Nanobody mutations against yeast RAD23

A phenylalanine projecting from a loop is the landmark of this site on RAD23, the UV excision repair protein of Saccharomyces cerevisiae. Beside it, a sheet presents isoleucine, valine and methionine, with several lysines around the edge. The binder was a 122-residue nanobody, numbered sequentially along its chain. All structures and binding outcomes here were computed, and none was measured.

Target sequence: MVSLTFKNFKKEKVPLDLEPSNTILETKTKLAQSISCEESQIKLIYSGKVLQDSKTVSECGLKDGDQVVFMVSQKKSTKTKVTERDPNSSSVDKLAAALEHHHHHH

Starting nanobody: QVQLQESGGGLVQAGGSLRLSCAASGTGYIIANMGWYRQAPGKEREFVATIIIDGSAEYADSVKGRFTISRDNAKNTVYLQMNSLKPEDTAVYYCAVMASRRDNPGNVDDYWGQGTQVTVSS

The predicted pose of the binder on its target:
């Protein structure tokens, strides 16, 4: 068991217990559950590097009691372009244009 | 130890722009995370923006759309472009690096610069 403290730039800290064989992706998944975000939003920074999803806790050199910095990227809060169907370009596929309703609004 | 030097502060009218710089020294490698915090008189220090080595950035809600953080990895320097400044942005702006490794047993303190004053007049 490797006990790590994850801290963000707002000084918030999240403790997690991990196994040396856990992947960074699994680590992000656990952290995401604790802070109510998606693991794809998380980047982990340790020893001057952004940790890669496929590496293990052991392979990254993480030790019991270490601190890991995390960042949660902002979800794109897109409005509108439900389908990006009309991007001002006239390169719209003519067949697709014939099949889609440009008036469909929500 | 890592040393941080801010520059670029000053007096600017509301609606104006400033660009802050923070240069890191005292290390032989590129700093993985650098950010900006600010402290107005009588208030606690608050997060403004941060950027990591791959260029990913995070912003406080109060500055989104007006401030842009960037970095020059070759110089170990980050920049904060502040546009559409408001009197509420008046503060001392601090550069910081969040410690991500146990460099000293029992001490994992972050690194802070000395701050640069930004004053936005109405």
């Amino acid at each position: 068991m490797v006990s790590l403290t994850f801290k963000n730039f707002k000084k918030e800290k999240v403790p997690l217990d991990l196994e040396p064989s856990n992947t960074i992706l699994e680590t992000k998944t656990k952290l995401a559950q604790s802070i109510s975000c998606e693991e794809s939003q998380i980047k982990l920074i340790y020893s001057g590097k952004v940790l890669q999803d496929s590496k293990t806790v052991s392979e990254c050199g993480l030790k019991d009691g270490d601190q890991v910095v995390f960042m949660v990227s902002q979800k794109k809060s897109t409005k509108t372009k439900v389908t990006e169907r009309d991007p001002n370009s006239s390169s719209v596929d003519k067949l697709a244009a014939a099949l889609e309703h440009h008036h469909h609004h929500h | 130890q890592v040393q941080l030097q801010e520059s670029g502060g000053g007096l600017v009218q509301a609606g104006g722009s400033l660009r802050l710089s923070c240069a890191a020294s005292g290390t032989g490698y590129i700093i993985a995370n650098m950010g900006w915090y600010r402290q107005a008189p009588g208030k606690e220090r608050e997060f403004v923006a941060t950027i990591i080595i791959d260029g990913s950035a995070e912003y406080a809600d109060s500055v989104k759309g007006r401030f842009t953080i960037s970095r020059d990895n070759a110089k170990n320097t980050v920049y904060l472009q502040m546009n559409s400044l408001k009197p509420e942005d008046t503060a001392v702006y601090y550069c910081a690096v969040m410690a991500s490794r146990r460099d000293n047993p029992g001490n994992v303190d972050d690194y802070w610069g000395q701050g640069t004053q930004v004053t936005v007049s109405s």

In the starting model, the target's Phe9 was surrounded by the nanobody's Asn33, Tyr37, Phe47, Thr50, Ile52 and Met98. CDR2 lay over the target's Lys43, Ile45 and Met71, while CDR3 reached Lys7, Lys11, Gln67 and Val69. Each candidate was made from and compared with the working design, the best one up to that point.

The first candidate changed Ile53 to Val in CDR2, and predicted affinity held steady. Isoleucine had only grazed the target's Gly48 and Val50, and valine still grazed Val50. The lost methyl group apparently contributed little at this edge, and the starting design was kept.

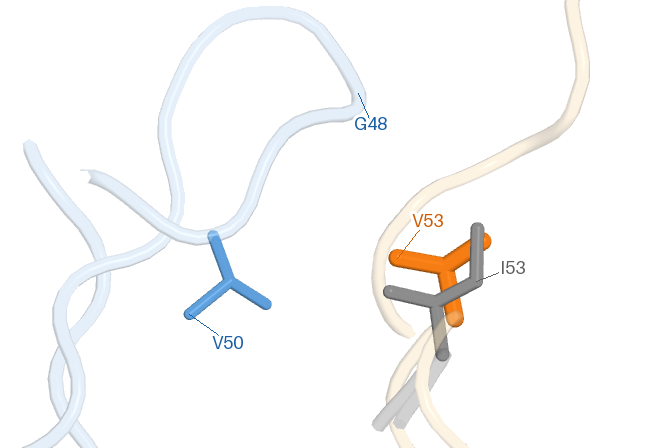
Ile53 to Val near the target's Gly48 and Val50, with the old side chain in gray, the new one in orange and target residues in blue. Each close-up shows one of several predicted models, with close polar atoms joined by dashes; the discussion ignores those that don't recur across predictions.

Val108 to Pro, in CDR3, also ranked about the same and was not adopted. Valine had rested against the target's Gln67, which proline hardly reached. The nanobody's Lys64 lost its hold on the target's Gln74 as well, so neither contact seemed essential in this pose.

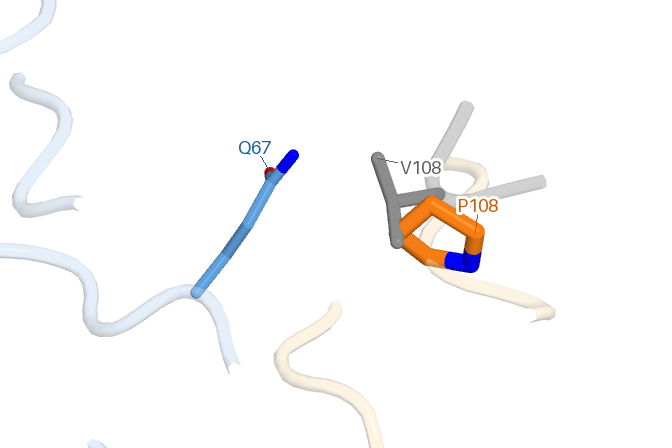
Val108 to Pro beside the target's Gln67.

Thr50 to Ala, in CDR2, was predicted to improve binding greatly. Both residues lay against the target's Phe9, so no new contact explained the gain. Threonine carries a hydroxyl and a methyl on a branched carbon, and trimming them away may have let the aromatic ring settle more comfortably. This candidate became the working design.

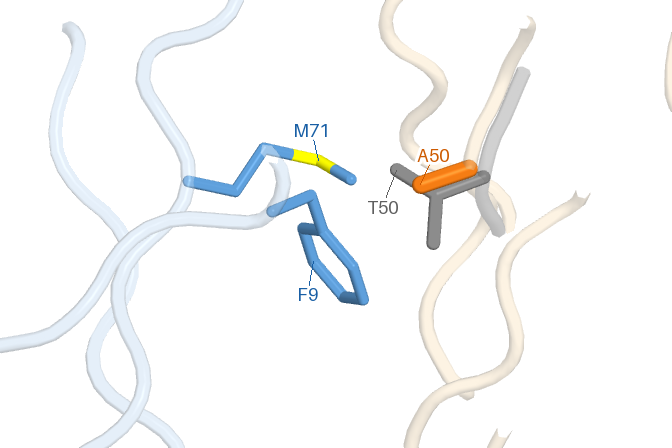
Thr50 to Ala with the target's Phe9 and Met71.

A double mutation, Ala50 to Thr with Ser56 to Thr, made the modelled interaction much weaker. Thr56 kept serine's hydrogen bond to the target's Lys43 and added packing on Lys43 and Met71, but the pose shifted and the nanobody's Ile52 came away from Phe9 and Lys43. Restoring Thr50 undid the preceding gain and could have explained the loss by itself, leaving the effect of Thr56 uncertain. Neither was retained.

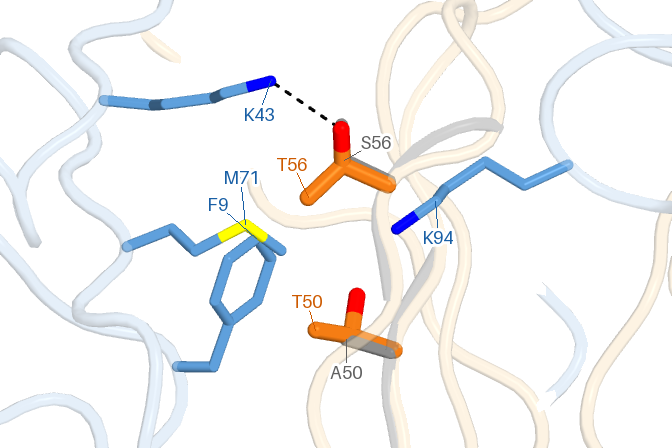
Ala50 to Thr and Ser56 to Thr near the target's Phe9, Lys43 and Met71, with the old binder laid onto the new pose.

Ser100 to Gly, in CDR3, was disfavored by the calculation and dropped. Serine had lightly touched the target's Tyr46, Ser47 and Gln67, whereas glycine brushed only Gln67. The salt bridge from the nanobody's Asp110 to the target's Lys7 also disappeared. Glycine allows more backbone freedom, so it may have loosened the loop while removing the little contact serine offered.

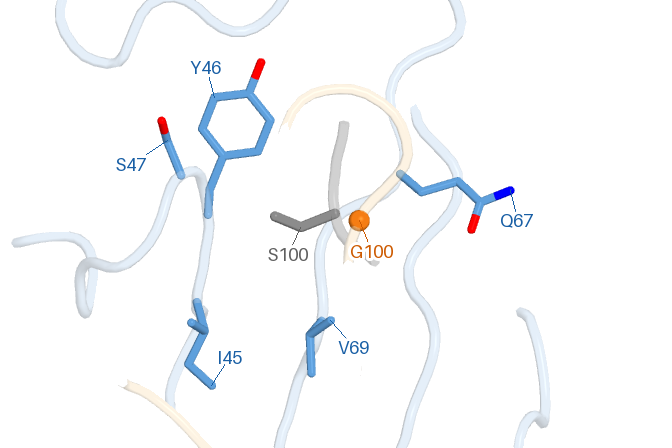
Ser100 to Gly among the target's Tyr46, Ser47 and Gln67.

With Asp54 to Asn, in CDR2, predicted affinity fell. Aspartate had formed a salt bridge with the target's Lys43, but the uncharged asparagine only skimmed Lys43 and Val50. The nanobody's Ser56 lost its hydrogen bond to the same lysine. Because the two side chains are nearly the same size, the result pointed to the negative charge, and Asp54 stayed.

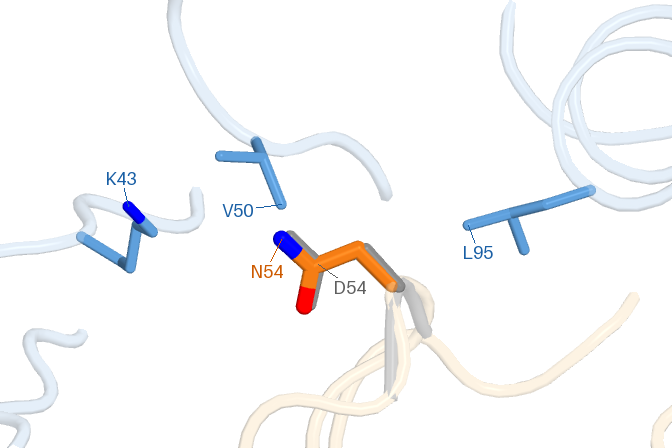
Asp54 to Asn near the target's Lys43 and Val50, with the old binder laid onto the new pose.

Ala50 to Val ranked far worse than the working design and was discarded. Valine still met the target's Phe9, while the distant hydrogen bond from the nanobody's Lys64 to Gln74 was lost. Valine has roughly threonine's shape without its hydroxyl, which suggested that bulk, more than polarity, had been the trouble with Thr50.

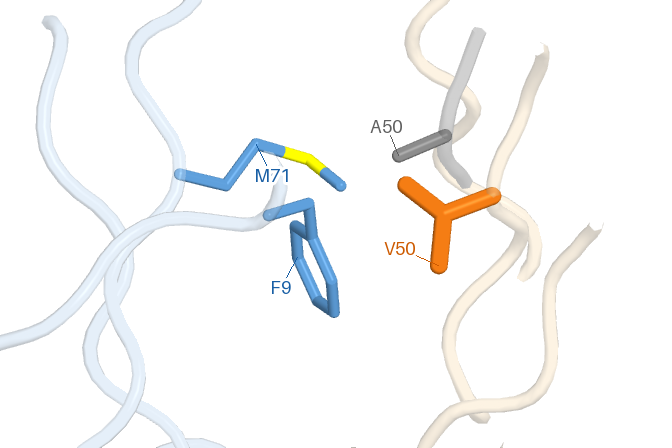
Ala50 to Val with the target's Phe9 and Met71.

The next candidate combined Ala32 to Met in CDR1 with Arg101 to Phe in CDR3, and was predicted to impair binding. Methionine lay on the target's Gly48 as alanine had, and phenylalanine added Ser47 to arginine's contact with Tyr46. The nanobody's Arg102 gained a salt bridge to the target's Asp66, while its Ile52 left Lys43 and its Lys64 lost the bond to Gln74. These mixed changes did not reveal which mutation was responsible, and both were set aside.

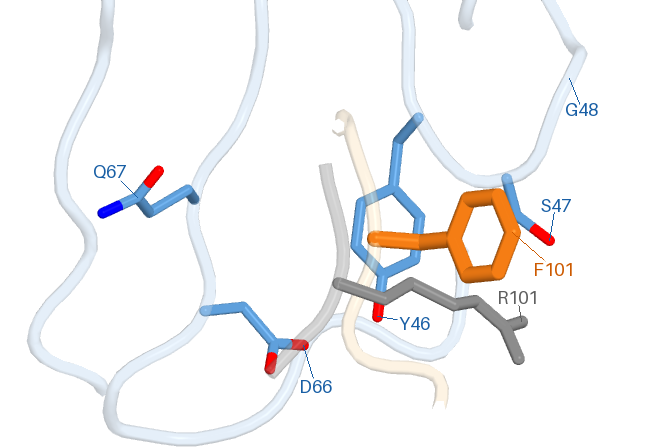
Arg101 to Phe near the target's Tyr46, Ser47 and Asp66.

Ile53 to Val was tried again, now with Ala50 in place, and left the modelled interaction essentially unchanged. Valine brushed the target's Gly48 and Val50, where isoleucine had brushed only Val50, and the neighboring Asp54 gained packing on Lys43. The position again seemed indifferent to the swap, and isoleucine remained.

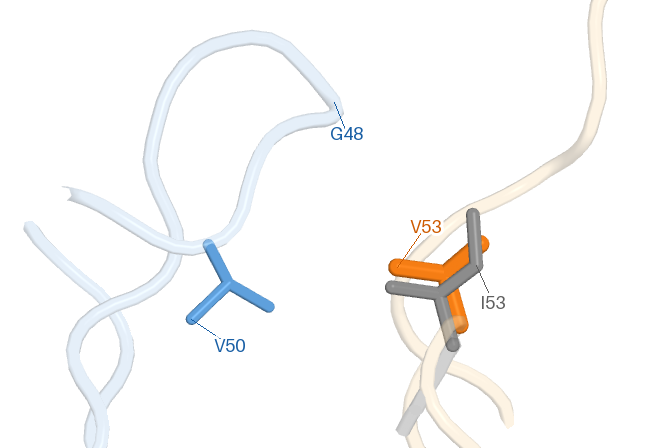
Ile53 to Val beside the target's Gly48 and Val50.

For Ala50 to Leu, predicted affinity fell steeply. Leucine reached the target's Met71 as well as Phe9, but the nanobody's Ile52 lost contact with Phe9 and its Phe47 with Lys10. The longer side chain probably made its extra contact by pushing its neighbors off the target. Alanine was kept.

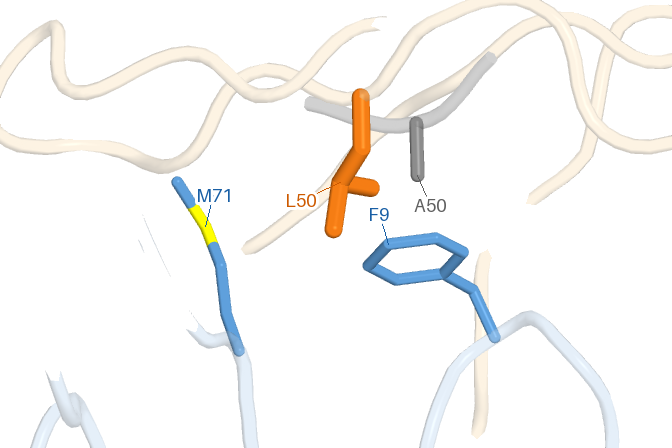
Ala50 to Leu against the target's Phe9 and Met71.

Asp54 to Ala ranked worse and was not carried forward. Alanine made no stable contact with the target, so the salt bridge to Lys43 was gone, and once more the hydrogen bond from the nanobody's Ser56 went with it. Together with the asparagine result, this suggested that the carboxylate held the lysine where the serine could reach it.

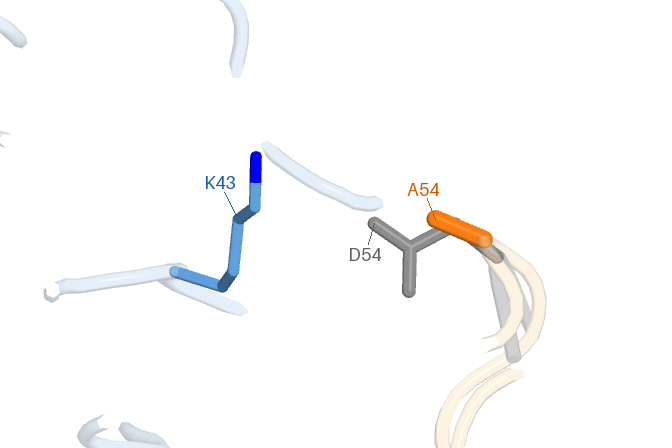
Asp54 to Ala near the target's Lys43.

The calculation strongly disfavored Glu58 to Trp, in CDR2. Tryptophan lay on the target's Met71 as glutamate had, but the pose moved and the nanobody's Ile52 lost Phe9 and Lys43. An indole ring can pair well with methionine, yet here it seemed too large to fit without disturbing the packing nearby. The working design stood.

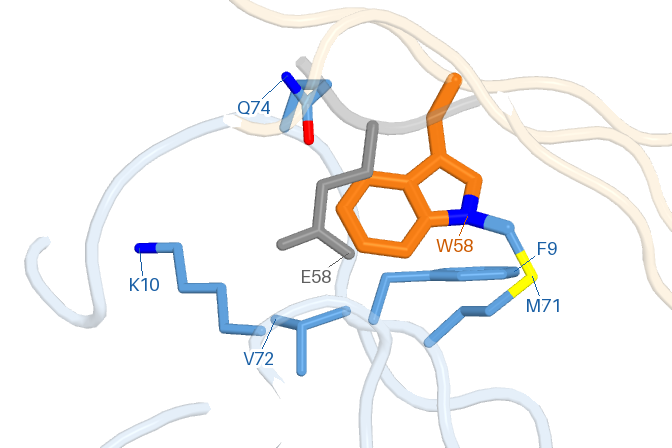
Glu58 to Trp near the target's Phe9, Lys10 and Met71.

Ala50 to Tyr was predicted to impair binding severely and was rejected. Tyrosine touched the target's Phe9, but the nanobody's Ile52 was parted from both Phe9 and Lys43. A backbone hydrogen bond from its Ala99 to the target's Lys7 did not compensate. As with threonine, valine and leucine, the simplest reading was a lack of room beside the phenylalanine.

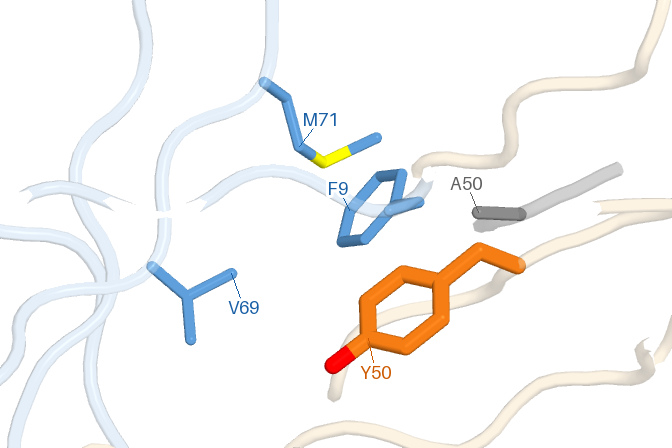
Ala50 to Tyr with the target's Phe9, Val69 and Met71.

Two CDR3 mutations together, Ser100 to His and Asp103 to Ser, made the modelled interaction stronger. Histidine packed against the target's Tyr46, which serine had only grazed. Ser103 came lightly against the target's Asp64, where aspartate had made no stable contact. The pose shifted, and the nanobody's Glu58 eased off Met71. Ring packing and relief of repulsion between two acids were both plausible causes, but neither mutation was tested alone. Both entered the working design.

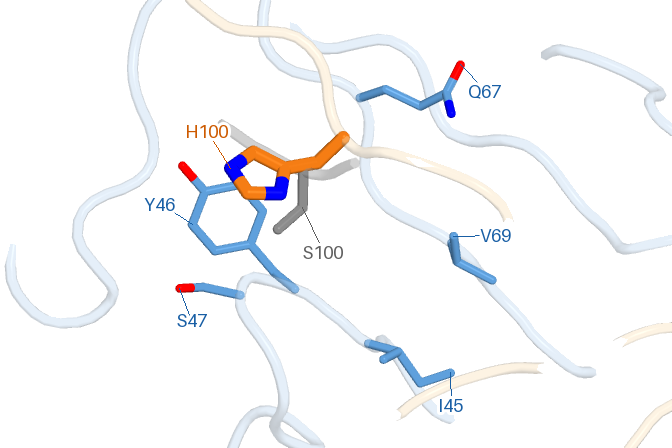
Ser100 to His near the target's Tyr46, Ser47 and Gln67.

Gly35 to Arg, in CDR1, ranked far worse and was abandoned. Glycine had sat just within reach of the target's Phe9, and with arginine the complex could not be placed with confidence, so there were no new contacts to interpret. A long, charged side chain probably intruded on the space the ring needed.

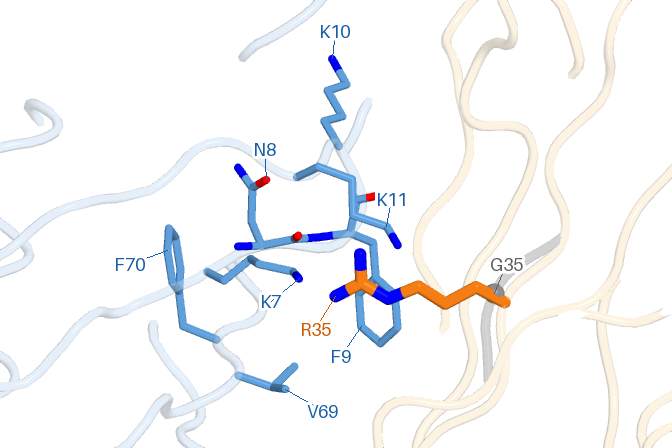
Gly35 to Arg near the target's Phe9 and Val69, with the variant laid onto the earlier design's pose.

Tyr59 to Ala, in CDR2, made no appreciable difference to predicted affinity. Neither residue held a steady contact with the target, although the adjacent Glu58 regained its packing on Met71. The tyrosine ring seemed to add little to this interface, but with nothing gained by removing it, Tyr59 stayed.

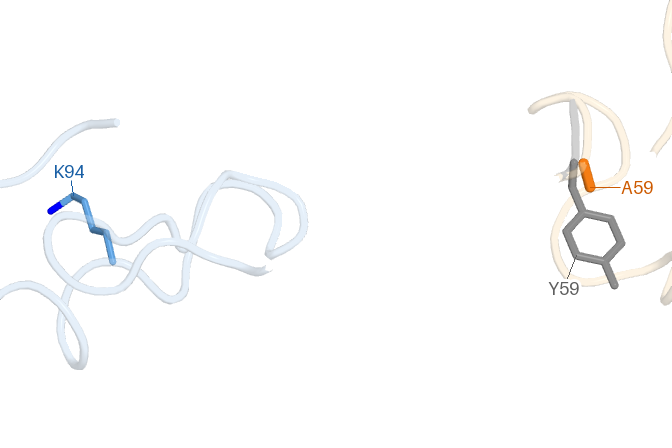
Tyr59 to Ala with the target's Lys94.

Glu58 to Trp was repeated on the design carrying His100 and Ser103, and the modelled interaction became much weaker. Glutamate had only skimmed the target's Phe9 and Met71, whereas tryptophan covered Met71, Val72 and Ser73 and hydrogen-bonded to the Val72 backbone. However, the pose shifted, separating the nanobody's Tyr37 from Lys11, its Ile52 from Phe9 and its Ala99 from Gln67. Local gains apparently came at the expense of the wider fit, and glutamate was kept.

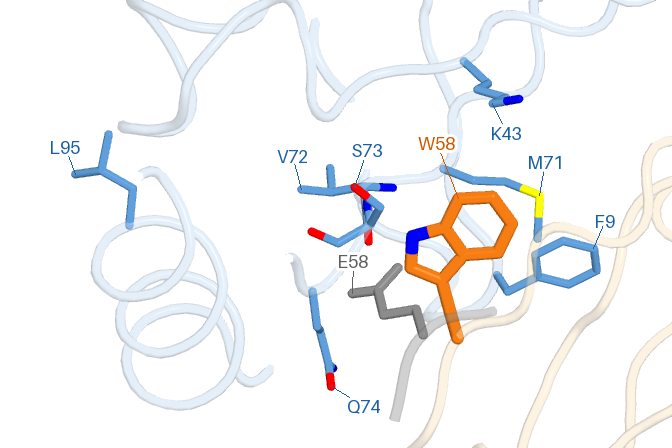
Glu58 to Trp against the target's Met71, Val72 and Ser73.

With Asn33 to Ala, in CDR1, predicted affinity rose sharply. Asparagine had pressed on the target's Phe9, while alanine only grazed Phe9 and Val69. The nanobody moved, its Ala32 trading Gly48 for Val69, its Ala57 forming a backbone hydrogen bond with Gln74, and its Glu58 making a salt bridge with Lys10. Removing a polar amide from beside the ring may have allowed a better overall fit. The nanobody's Tyr37 left Lys11 and its Ile52 left Phe9, so losing those contacts was not in itself a sign of a poorer design. Ala33 was adopted.

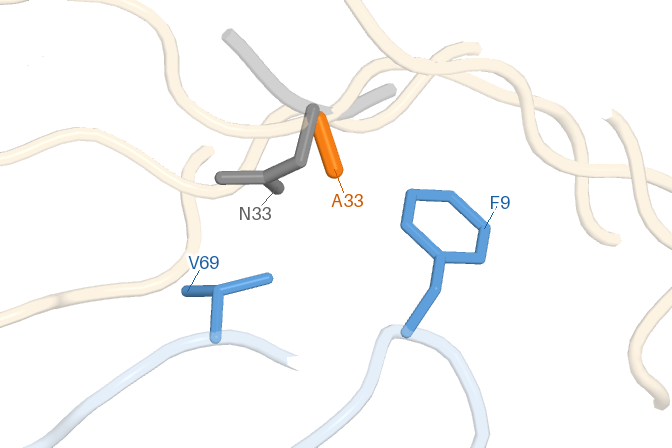
Asn33 to Ala near the target's Phe9 and Val69, with the old binder laid onto the new pose.

That candidate was the best overall. It carried Asn33 to Ala, Thr50 to Ala, Ser100 to His and Asp103 to Ser, ranked far better than the start, and had a confidently predicted interface.

Final nanobody: QVQLQESGGGLVQAGGSLRLSCAASGTGYIIAAMGWYRQAPGKEREFVAAIIIDGSAEYADSVKGRFTISRDNAKNTVYLQMNSLKPEDTAVYYCAVMAHRRSNPGNVDDYWGQGTQVTVSS

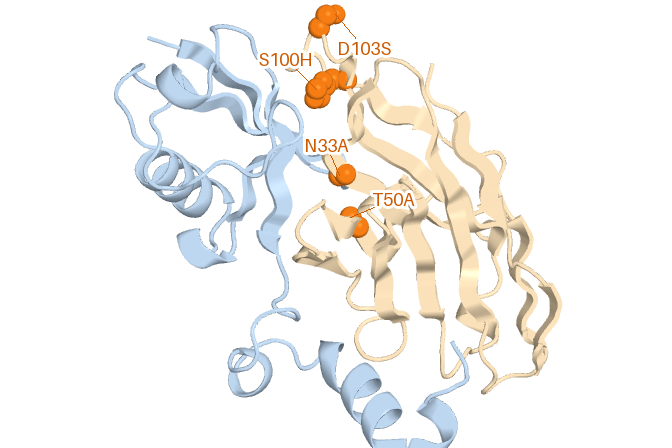
The whole final complex, with the target in pale blue, the binder in pale orange and the side chains that differ from the start as orange spheres.

Above all, the predictions favored room for the target's Phe9. In the final model it was enclosed by the nanobody's Tyr37, Phe47, Ala50, Ala96 and Met98, with Tyr37 also hydrogen-bonding to its backbone. Small residues nearby did best: alanine at 33 and 50, and glycine at 35. The nanobody's Ile52 supplied hydrophobic cover for the target's Ile45 and Met71, and its Ala32, Met98 and Val108 did the same for Val69. Several of these contacts, including those of Tyr37, Phe47, Ile52 and Met98, were never tested by mutation.

Around that center, acidic side chains met the target's lysines. The clearest preference was for Asp54, supported by Ser56, against Lys43, while the nanobody's Glu58 paired with Lys10 and its Asp110 with Lys11. In CDR3, His100 and Ser103 were favored as a pair, with the histidine ending up on the target's Ser47. Valine at 53, proline at 108 and alanine at 59 were tolerated in the poses where they were tried. The calculations argued against larger residues at 50, arginine at 35, tryptophan at 58, a neutral residue at 54, glycine at 100, and Met32 combined with Phe101. Overall, they favored a roomy, nonpolar pocket for the phenylalanine, edged with acids for the lysines, over added bulk that simply touched more of the target.